Biochemist: Which surface does this nanobody cover on its target, a zinc finger CHC2-type domain-containing protein from Alphaproteobacteria?

The target sequence is: MTIEALPFRHIQFVAVNAACLSSFSALLASWLPDGHRWGQEWVARNPTRADRHPGSFKINMKTGYWADFATSDRGGDPVSLYAYLNGVSQVQAARDLVETWGMI

The starting nanobody is: QLQLVESGGGLVQPGGSLRLSCEASGFTFRISFMGWYRQAPGKQRELVAYILANDSTDYADSVKGRFTISRDNAKNTVYLQMNSLRPEDTAIYYCAKFYITPDLDIPVYWGKGTPVTVSS

Structure prediction before any mutation:
């Protein structure tokens, strides 16, 4: 049975993002291995561009907000970050993340 | 091996309180998407509350402000604290484990349920 009282796509994204956030520092170490923890943020070079200066690409590990201060690219959650890093839609990003974990 | 064992139901007067417990096993609990459903006689099973892997929660409108879902990861247990109970809260309450498949479906596994009767 599915959750009829809630929109499928809304609750799915909320649930996938919540799972990411529960262990986000480990995910970021895998996705952005040349980055490092600074307080509540992961600070890294942006691998989607020729980024020579670490520190312009920042991800808040508690909230999932991320931004590249050199380009103004930004997003609000781990699904959007995965989509950005991999050049896929947010729906495909959510599917990819769920496939990595199996059923959650 | 997946098991959900509800307890804490019973008979209570209107305005009273009960705390339901659900002990879980057979999956990684601390990151699980859990919830409570209820089914009153002659009615469809309905979602009451859920708790996500990051402990975010939500509630059906009919129970907001009266019910609180929580979890204890050390005990692999989900709770439903039910306050200000009304006769319309009478139902069998089911602990639920939600799954999200790669097709982004949300199949649900239920326990056997614990009955709650709110009656004077």

Structural biologist: It covers a largely nonpolar, helical surface that includes target I11, A15, A18 and V98, and extends to the tail at M103 and I104. All structures and outcomes here are computed, with no binding measurements behind them. Numbering runs sequentially along each chain and follows no antibody scheme.

Biochemist: What does V108W do in the binder's CDR3?

Structural biologist: Predicted binding is weaker. The valine has no stable contact with the target, and with tryptophan the binder cannot be placed reliably, so contacts do not explain the loss.

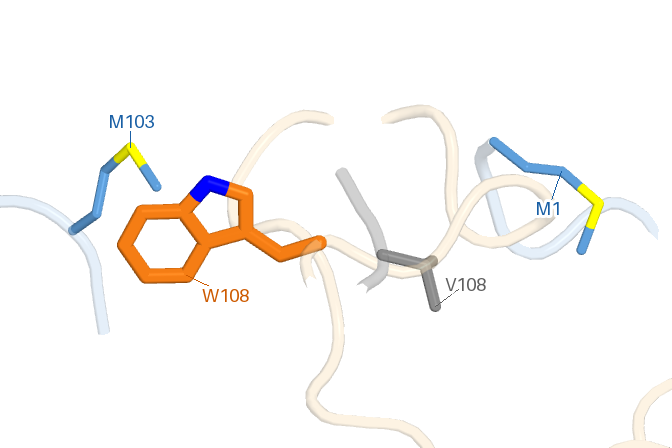
V108W overlaid on the earlier pose near target M1 and M103, with the old side chain gray, the new one orange and target residues blue. Throughout, dashed lines are the polar contacts of just the one model drawn; only those that persist from model to model count as bonds in the text.

Biochemist: And L104F, in the same loop?

Structural biologist: That mutation is predicted to be harmful. The leucine rests against target Q12, A94 and R95, and its backbone hydrogen-bonds to Q12. With phenylalanine no dependable complex emerges, perhaps because the rigid ring fits that spot poorly.

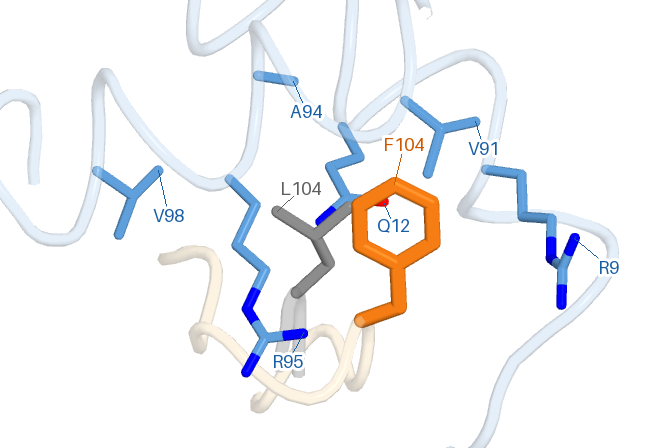
L104F with target Q12, A94, R95 and their neighbors.

Biochemist: How does F33Y fare in CDR1?

Structural biologist: The predicted effect is negative. Binder F33 lies against target I11 and A15, whereas the tyrosine design has an uncertain placement. Burying a hydroxyl on this nonpolar patch may be costly.

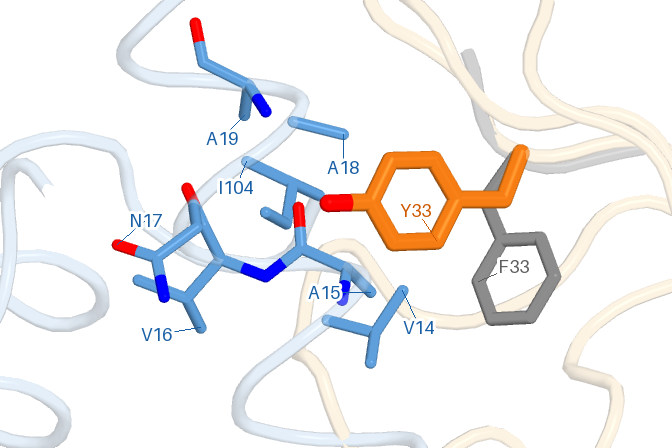
F33Y overlaid on the earlier pose, near target V14, A15 and A18.

Biochemist: What about V108F?

Structural biologist: This design is predicted to bind more weakly. As with tryptophan, an aromatic ring replaces a valine that has no lasting target contact, and the binding mode becomes unclear.

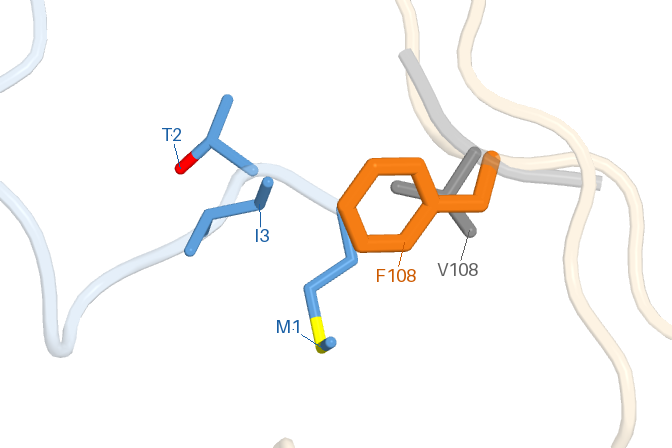
V108F overlaid on the earlier pose, with target M1, T2 and I3.

Biochemist: What happens with F33V?

Structural biologist: It weakens predicted binding, and no trustworthy arrangement is found. Valine is still nonpolar, but may be too short to cover target I11 and A15 as the ring does.

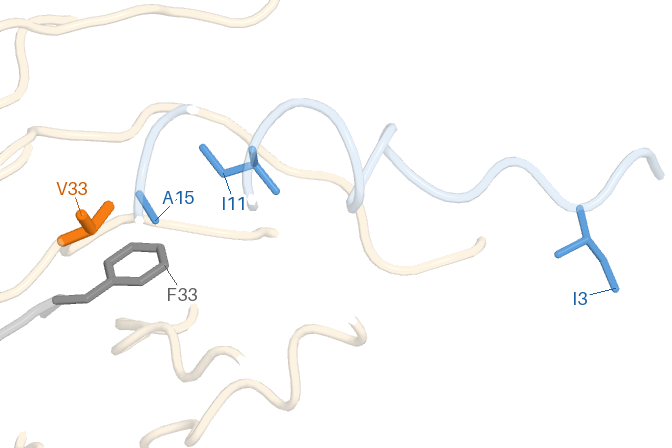
F33V with target I3, I11 and A15.

Biochemist: And D105G in CDR3?

Structural biologist: It is predicted to be harmful. The aspartate only grazes target F8 and Q12, yet the glycine design has no well-defined position on the target. Glycine may loosen the loop next to binder L104.

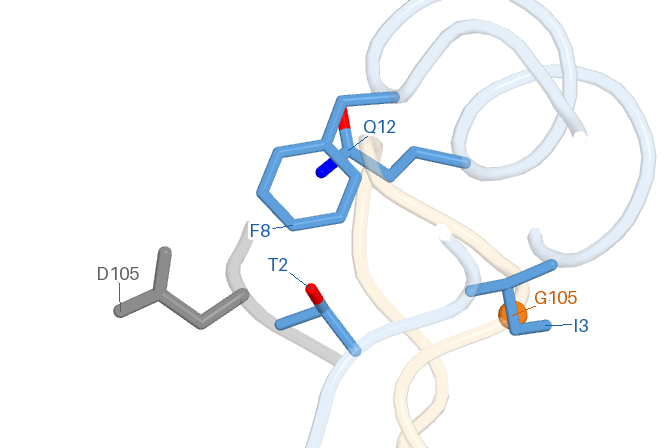
D105G overlaid on the earlier pose, near target F8 and Q12.

Biochemist: How about L104I?

Structural biologist: Predicted binding is weaker. Leucine's contacts with target Q12, A94 and R95 give way to an uncertain complex. Isoleucine is the same size but branches nearer the backbone, so this and L104F suggest that shape matters here.

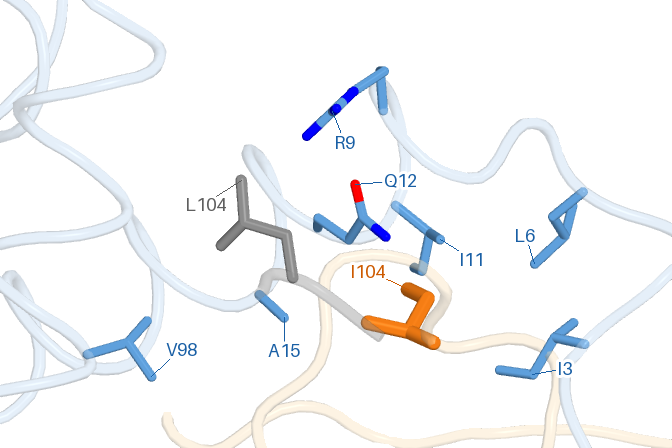
L104I overlaid on the earlier pose, near target I11, Q12 and V98.

Biochemist: What does P107I do?

Structural biologist: It is predicted to be helpful, and this becomes the working design. Neither residue contacts the target consistently. Elsewhere, binder I100 gains packing against target Q12, while binder L104 loses its packing against Q12 and binder I106 leaves target I11. Removing proline's backbone constraint may let CDR3 settle differently.

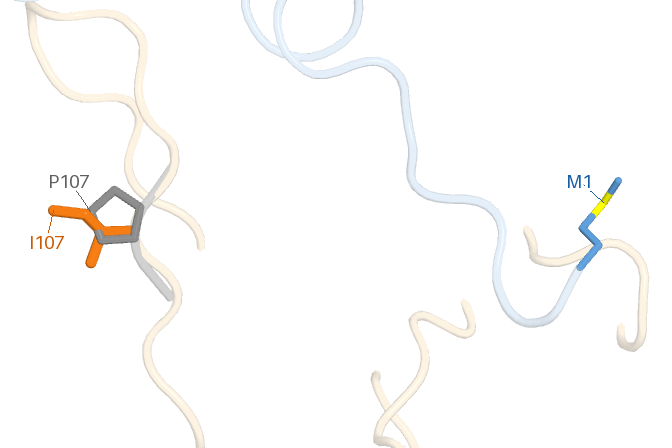
P107I with target M1.

Biochemist: And K97F on top of that?

Structural biologist: The design is predicted to bind more tightly, so K97F is kept too. The lysine hydrogen-bonds to the backbone of target I104 in the starting complex, but has no stable contact in the working design, and neither does phenylalanine. The binder shifts, however. Its R30 now lies against target W101 and hydrogen-bonds to the backbones of W101 and G102, while its L52 leaves target V14 and A15. The benefit therefore seems indirect.

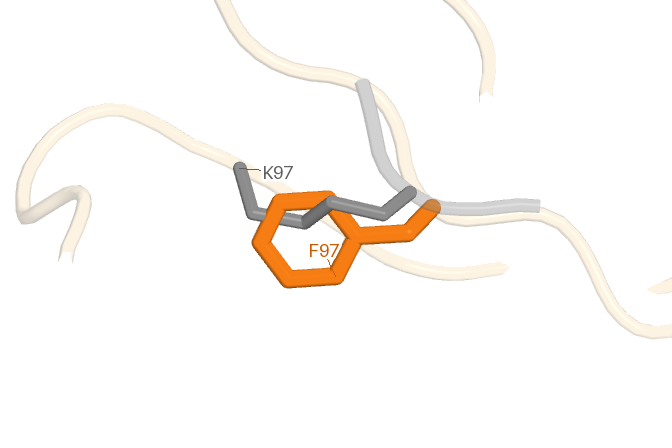
K97F, with no target residue near enough to be drawn.

Biochemist: What comes of P102A in CDR3?

Structural biologist: It is predicted to be harmless, but brings no gain and is not kept. Proline touches target V98, E99 and M103, and alanine only E99, so some of that packing appears dispensable.

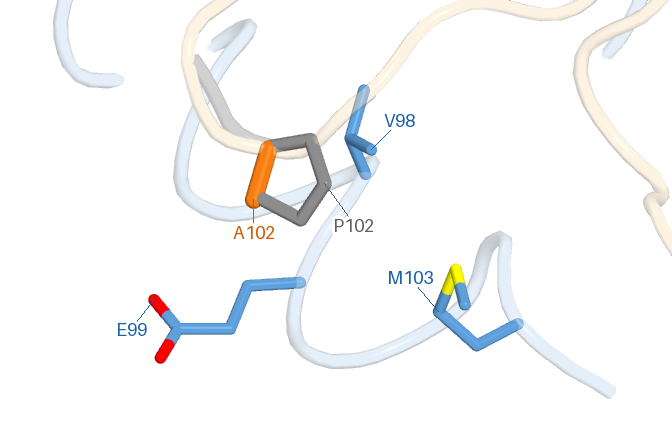
P102A with target V98, E99 and M103.

Biochemist: And N54L in CDR2?

Structural biologist: Predicted binding is about the same, so asparagine stays. The side chain trades target A18 for L21 and S22. Binder I31 gains target A15 and binder L52 gains I11 and V14, but L52 and A53 lose target A18 and A19, respectively. These changes may cancel out.

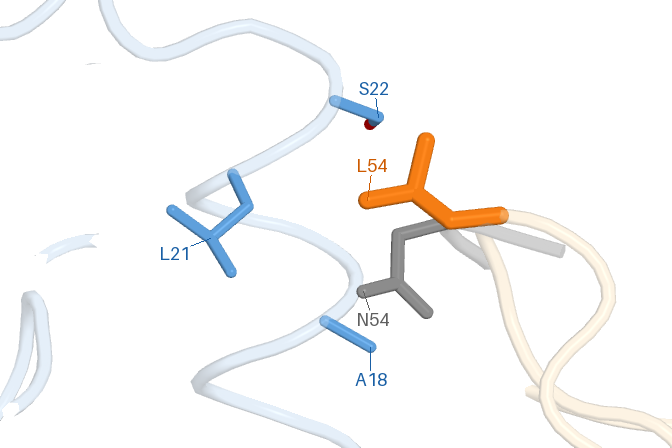
N54L with target A18, L21 and S22.

Biochemist: How does I31L fare in CDR1?

Structural biologist: Its predicted effect is negative. Isoleucine nestles among target V16, A19, V98, W101 and G102, and leucine keeps only the two valines. Binder R30 loses its hydrogen bond to target W101 and binder I100 leaves A15, although binder L52 regains V14 and A15. Isoleucine's branching probably suits this recess better.

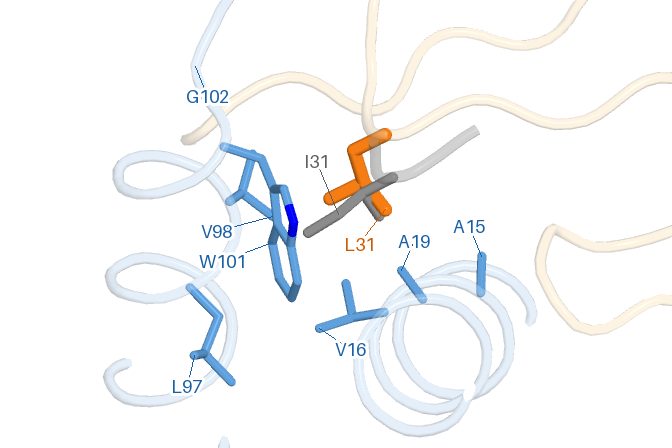
I31L among target V16, A19, V98, W101 and G102.

Biochemist: What about F33L?

Structural biologist: This design is predicted to bind more weakly. Leucine keeps target A15 but loses I11, and the binder shifts. New contacts form, including binder F27 and I31 against the target's tail, but apparently do not make up for binder R30 letting go of target W101 and G102.

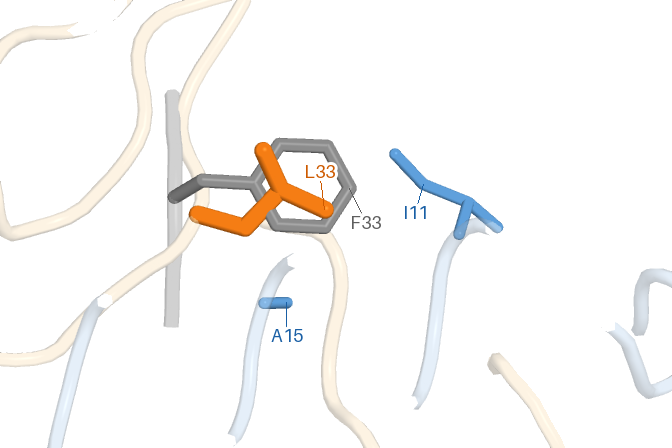
F33L with target I11 and A15.

Biochemist: And N54D?

Structural biologist: The predicted effect is neutral, and the working design is unchanged. Aspartate touches target A18 just as asparagine does. With leucine also tolerated, this position seems undemanding.

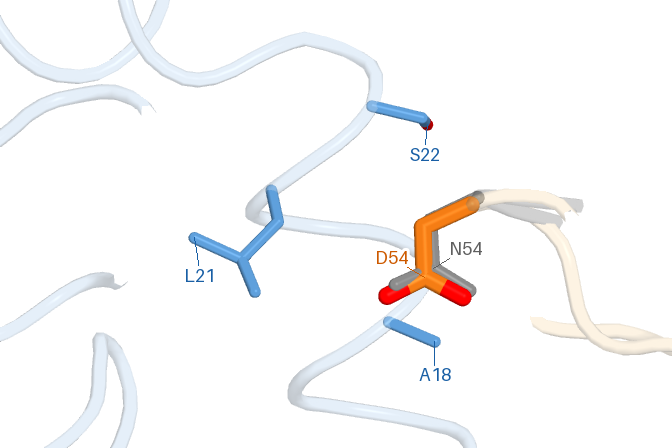
N54D with target A18, L21 and S22.

Biochemist: What does I100F do in CDR3?

Structural biologist: Predicted binding hardly changes, so it is not adopted. The ring keeps target Q12 and A15 and adds V98, which binder P102 gives up. Binder I31 also reaches target L97, and binder L47 reaches M1 and I3. Extra contacts need not mean a better design.

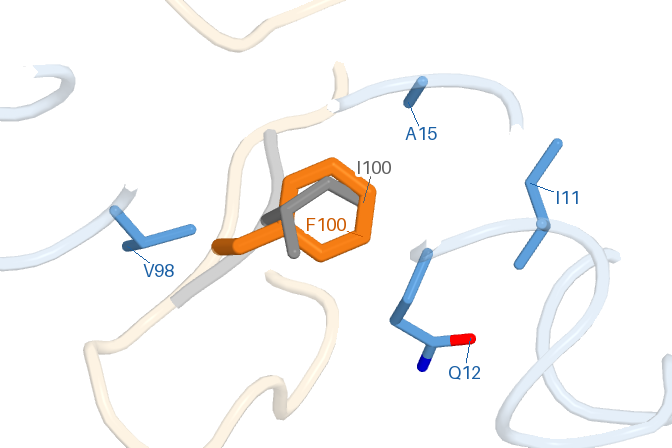
I100F with target I11, Q12, A15 and V98.

Biochemist: How about L52F in CDR2?

Structural biologist: Predicted binding is stronger, and the mutation joins the working design. Leucine touches only target A18, whereas phenylalanine instead spreads over I11, V14 and A15. Binder I100 also gains target V98. The broad ring plausibly buries more of this nonpolar helix face, alongside binder F33.

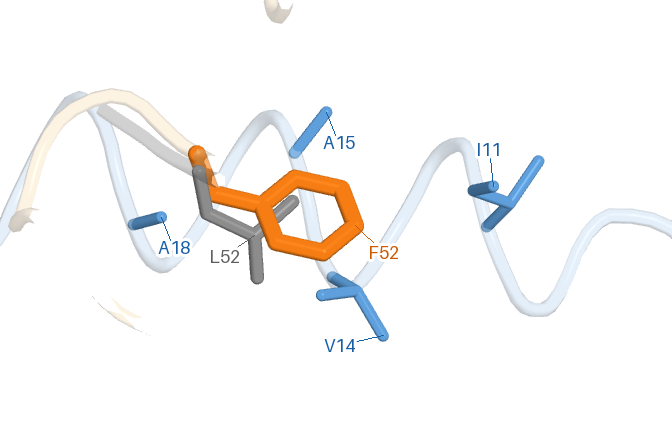
L52F with target I11, V14, A15 and A18.

Biochemist: And I31W?

Structural biologist: It is predicted to be harmful. Tryptophan keeps all of isoleucine's partners and adds target C20, L97 and M103. But binder R30 loses its backbone hydrogen bond with target G102, and binder I100 loses target A15 and V98. The bulky ring may push its neighbors out of place.

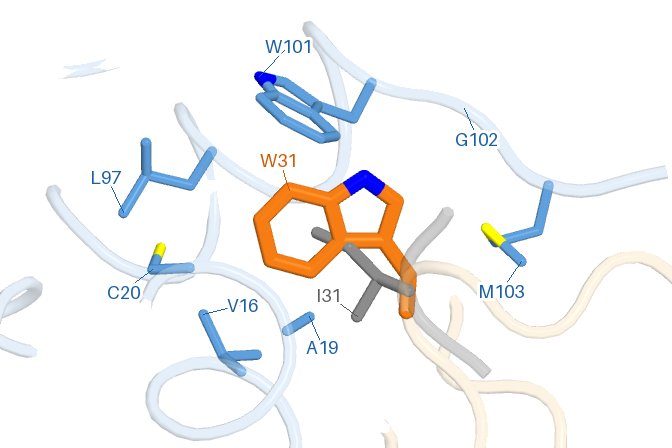
I31W among target V16, A19, C20, L97, W101 and M103.

Biochemist: What happens with L104D?

Structural biologist: Predicted binding is far weaker. Leucine sits against target A94 and R95 with its backbone bonded to Q12, while the aspartate design cannot be positioned with any certainty. Although target R95 offers an opposite charge, the site seems to need leucine's nonpolar shape.

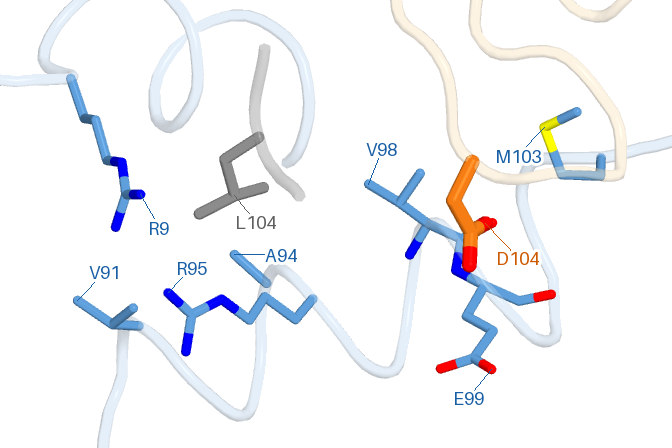
L104D overlaid on the earlier pose, near target A94, R95 and V98.

Biochemist: What does F33L do now that the binder has F52?

Structural biologist: The predicted effect is again negative. Leucine retains both target I11 and A15 this time, but the binder still shifts. Its F27 and I31 meet the target's tail and its A53 meets A18, while its R30 loses target W101 and G102. This suggests that the F33 ring helps set the whole binder's orientation.

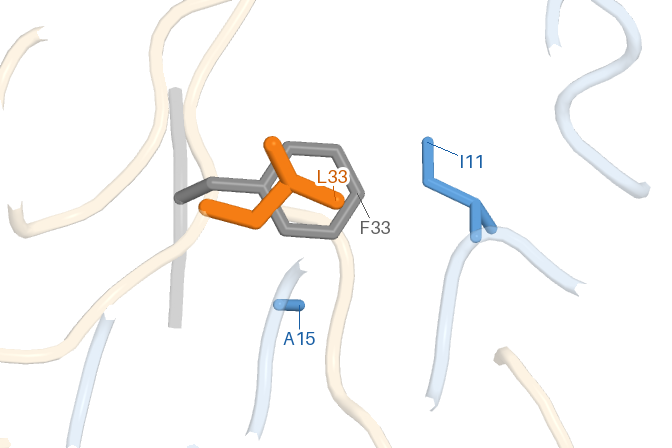
F33L in the design carrying F52, with target I11 and A15.

Biochemist: Which design is best overall?

Structural biologist: L52F/K97F/P107I, which has a confidently modelled interface and is predicted to bind far more tightly than the start.

Its sequence is: QLQLVESGGGLVQPGGSLRLSCEASGFTFRISFMGWYRQAPGKQRELVAYIFANDSTDYADSVKGRFTISRDNAKNTVYLQMNSLRPEDTAIYYCAFFYITPDLDIIVYWGKGTPVTVSS

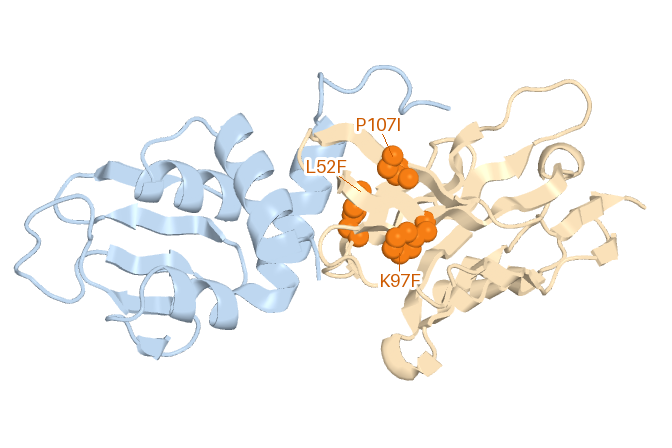
The whole final complex, with the target pale blue, the binder pale orange and the L52F/K97F/P107I side chains as orange spheres.

Biochemist: So what does this target want from a binder?

Structural biologist: The predictions favor closely fitted nonpolar side chains, supported by hydrogen bonds involving the backbone. Phenylalanines at binder positions 33 and 52 cover the helix face around target I11 and A15. Isoleucine at 31 fits between target V16 and V98, while binder R30 holds the backbone of target W101 and G102. Leucine at 104 lies against target A94 and R95 and bonds through its backbone to Q12. Binder F97 and I107 are favored as well, apparently for how they position other residues.

Binder positions 54, 100 and 102 tolerate the mutations tried, without gain. The predictions argue against glycine at 105, large aromatics at 108, and even similar-looking replacements for I31, F33 and L104. Above all, they argue against aspartate in place of that leucine.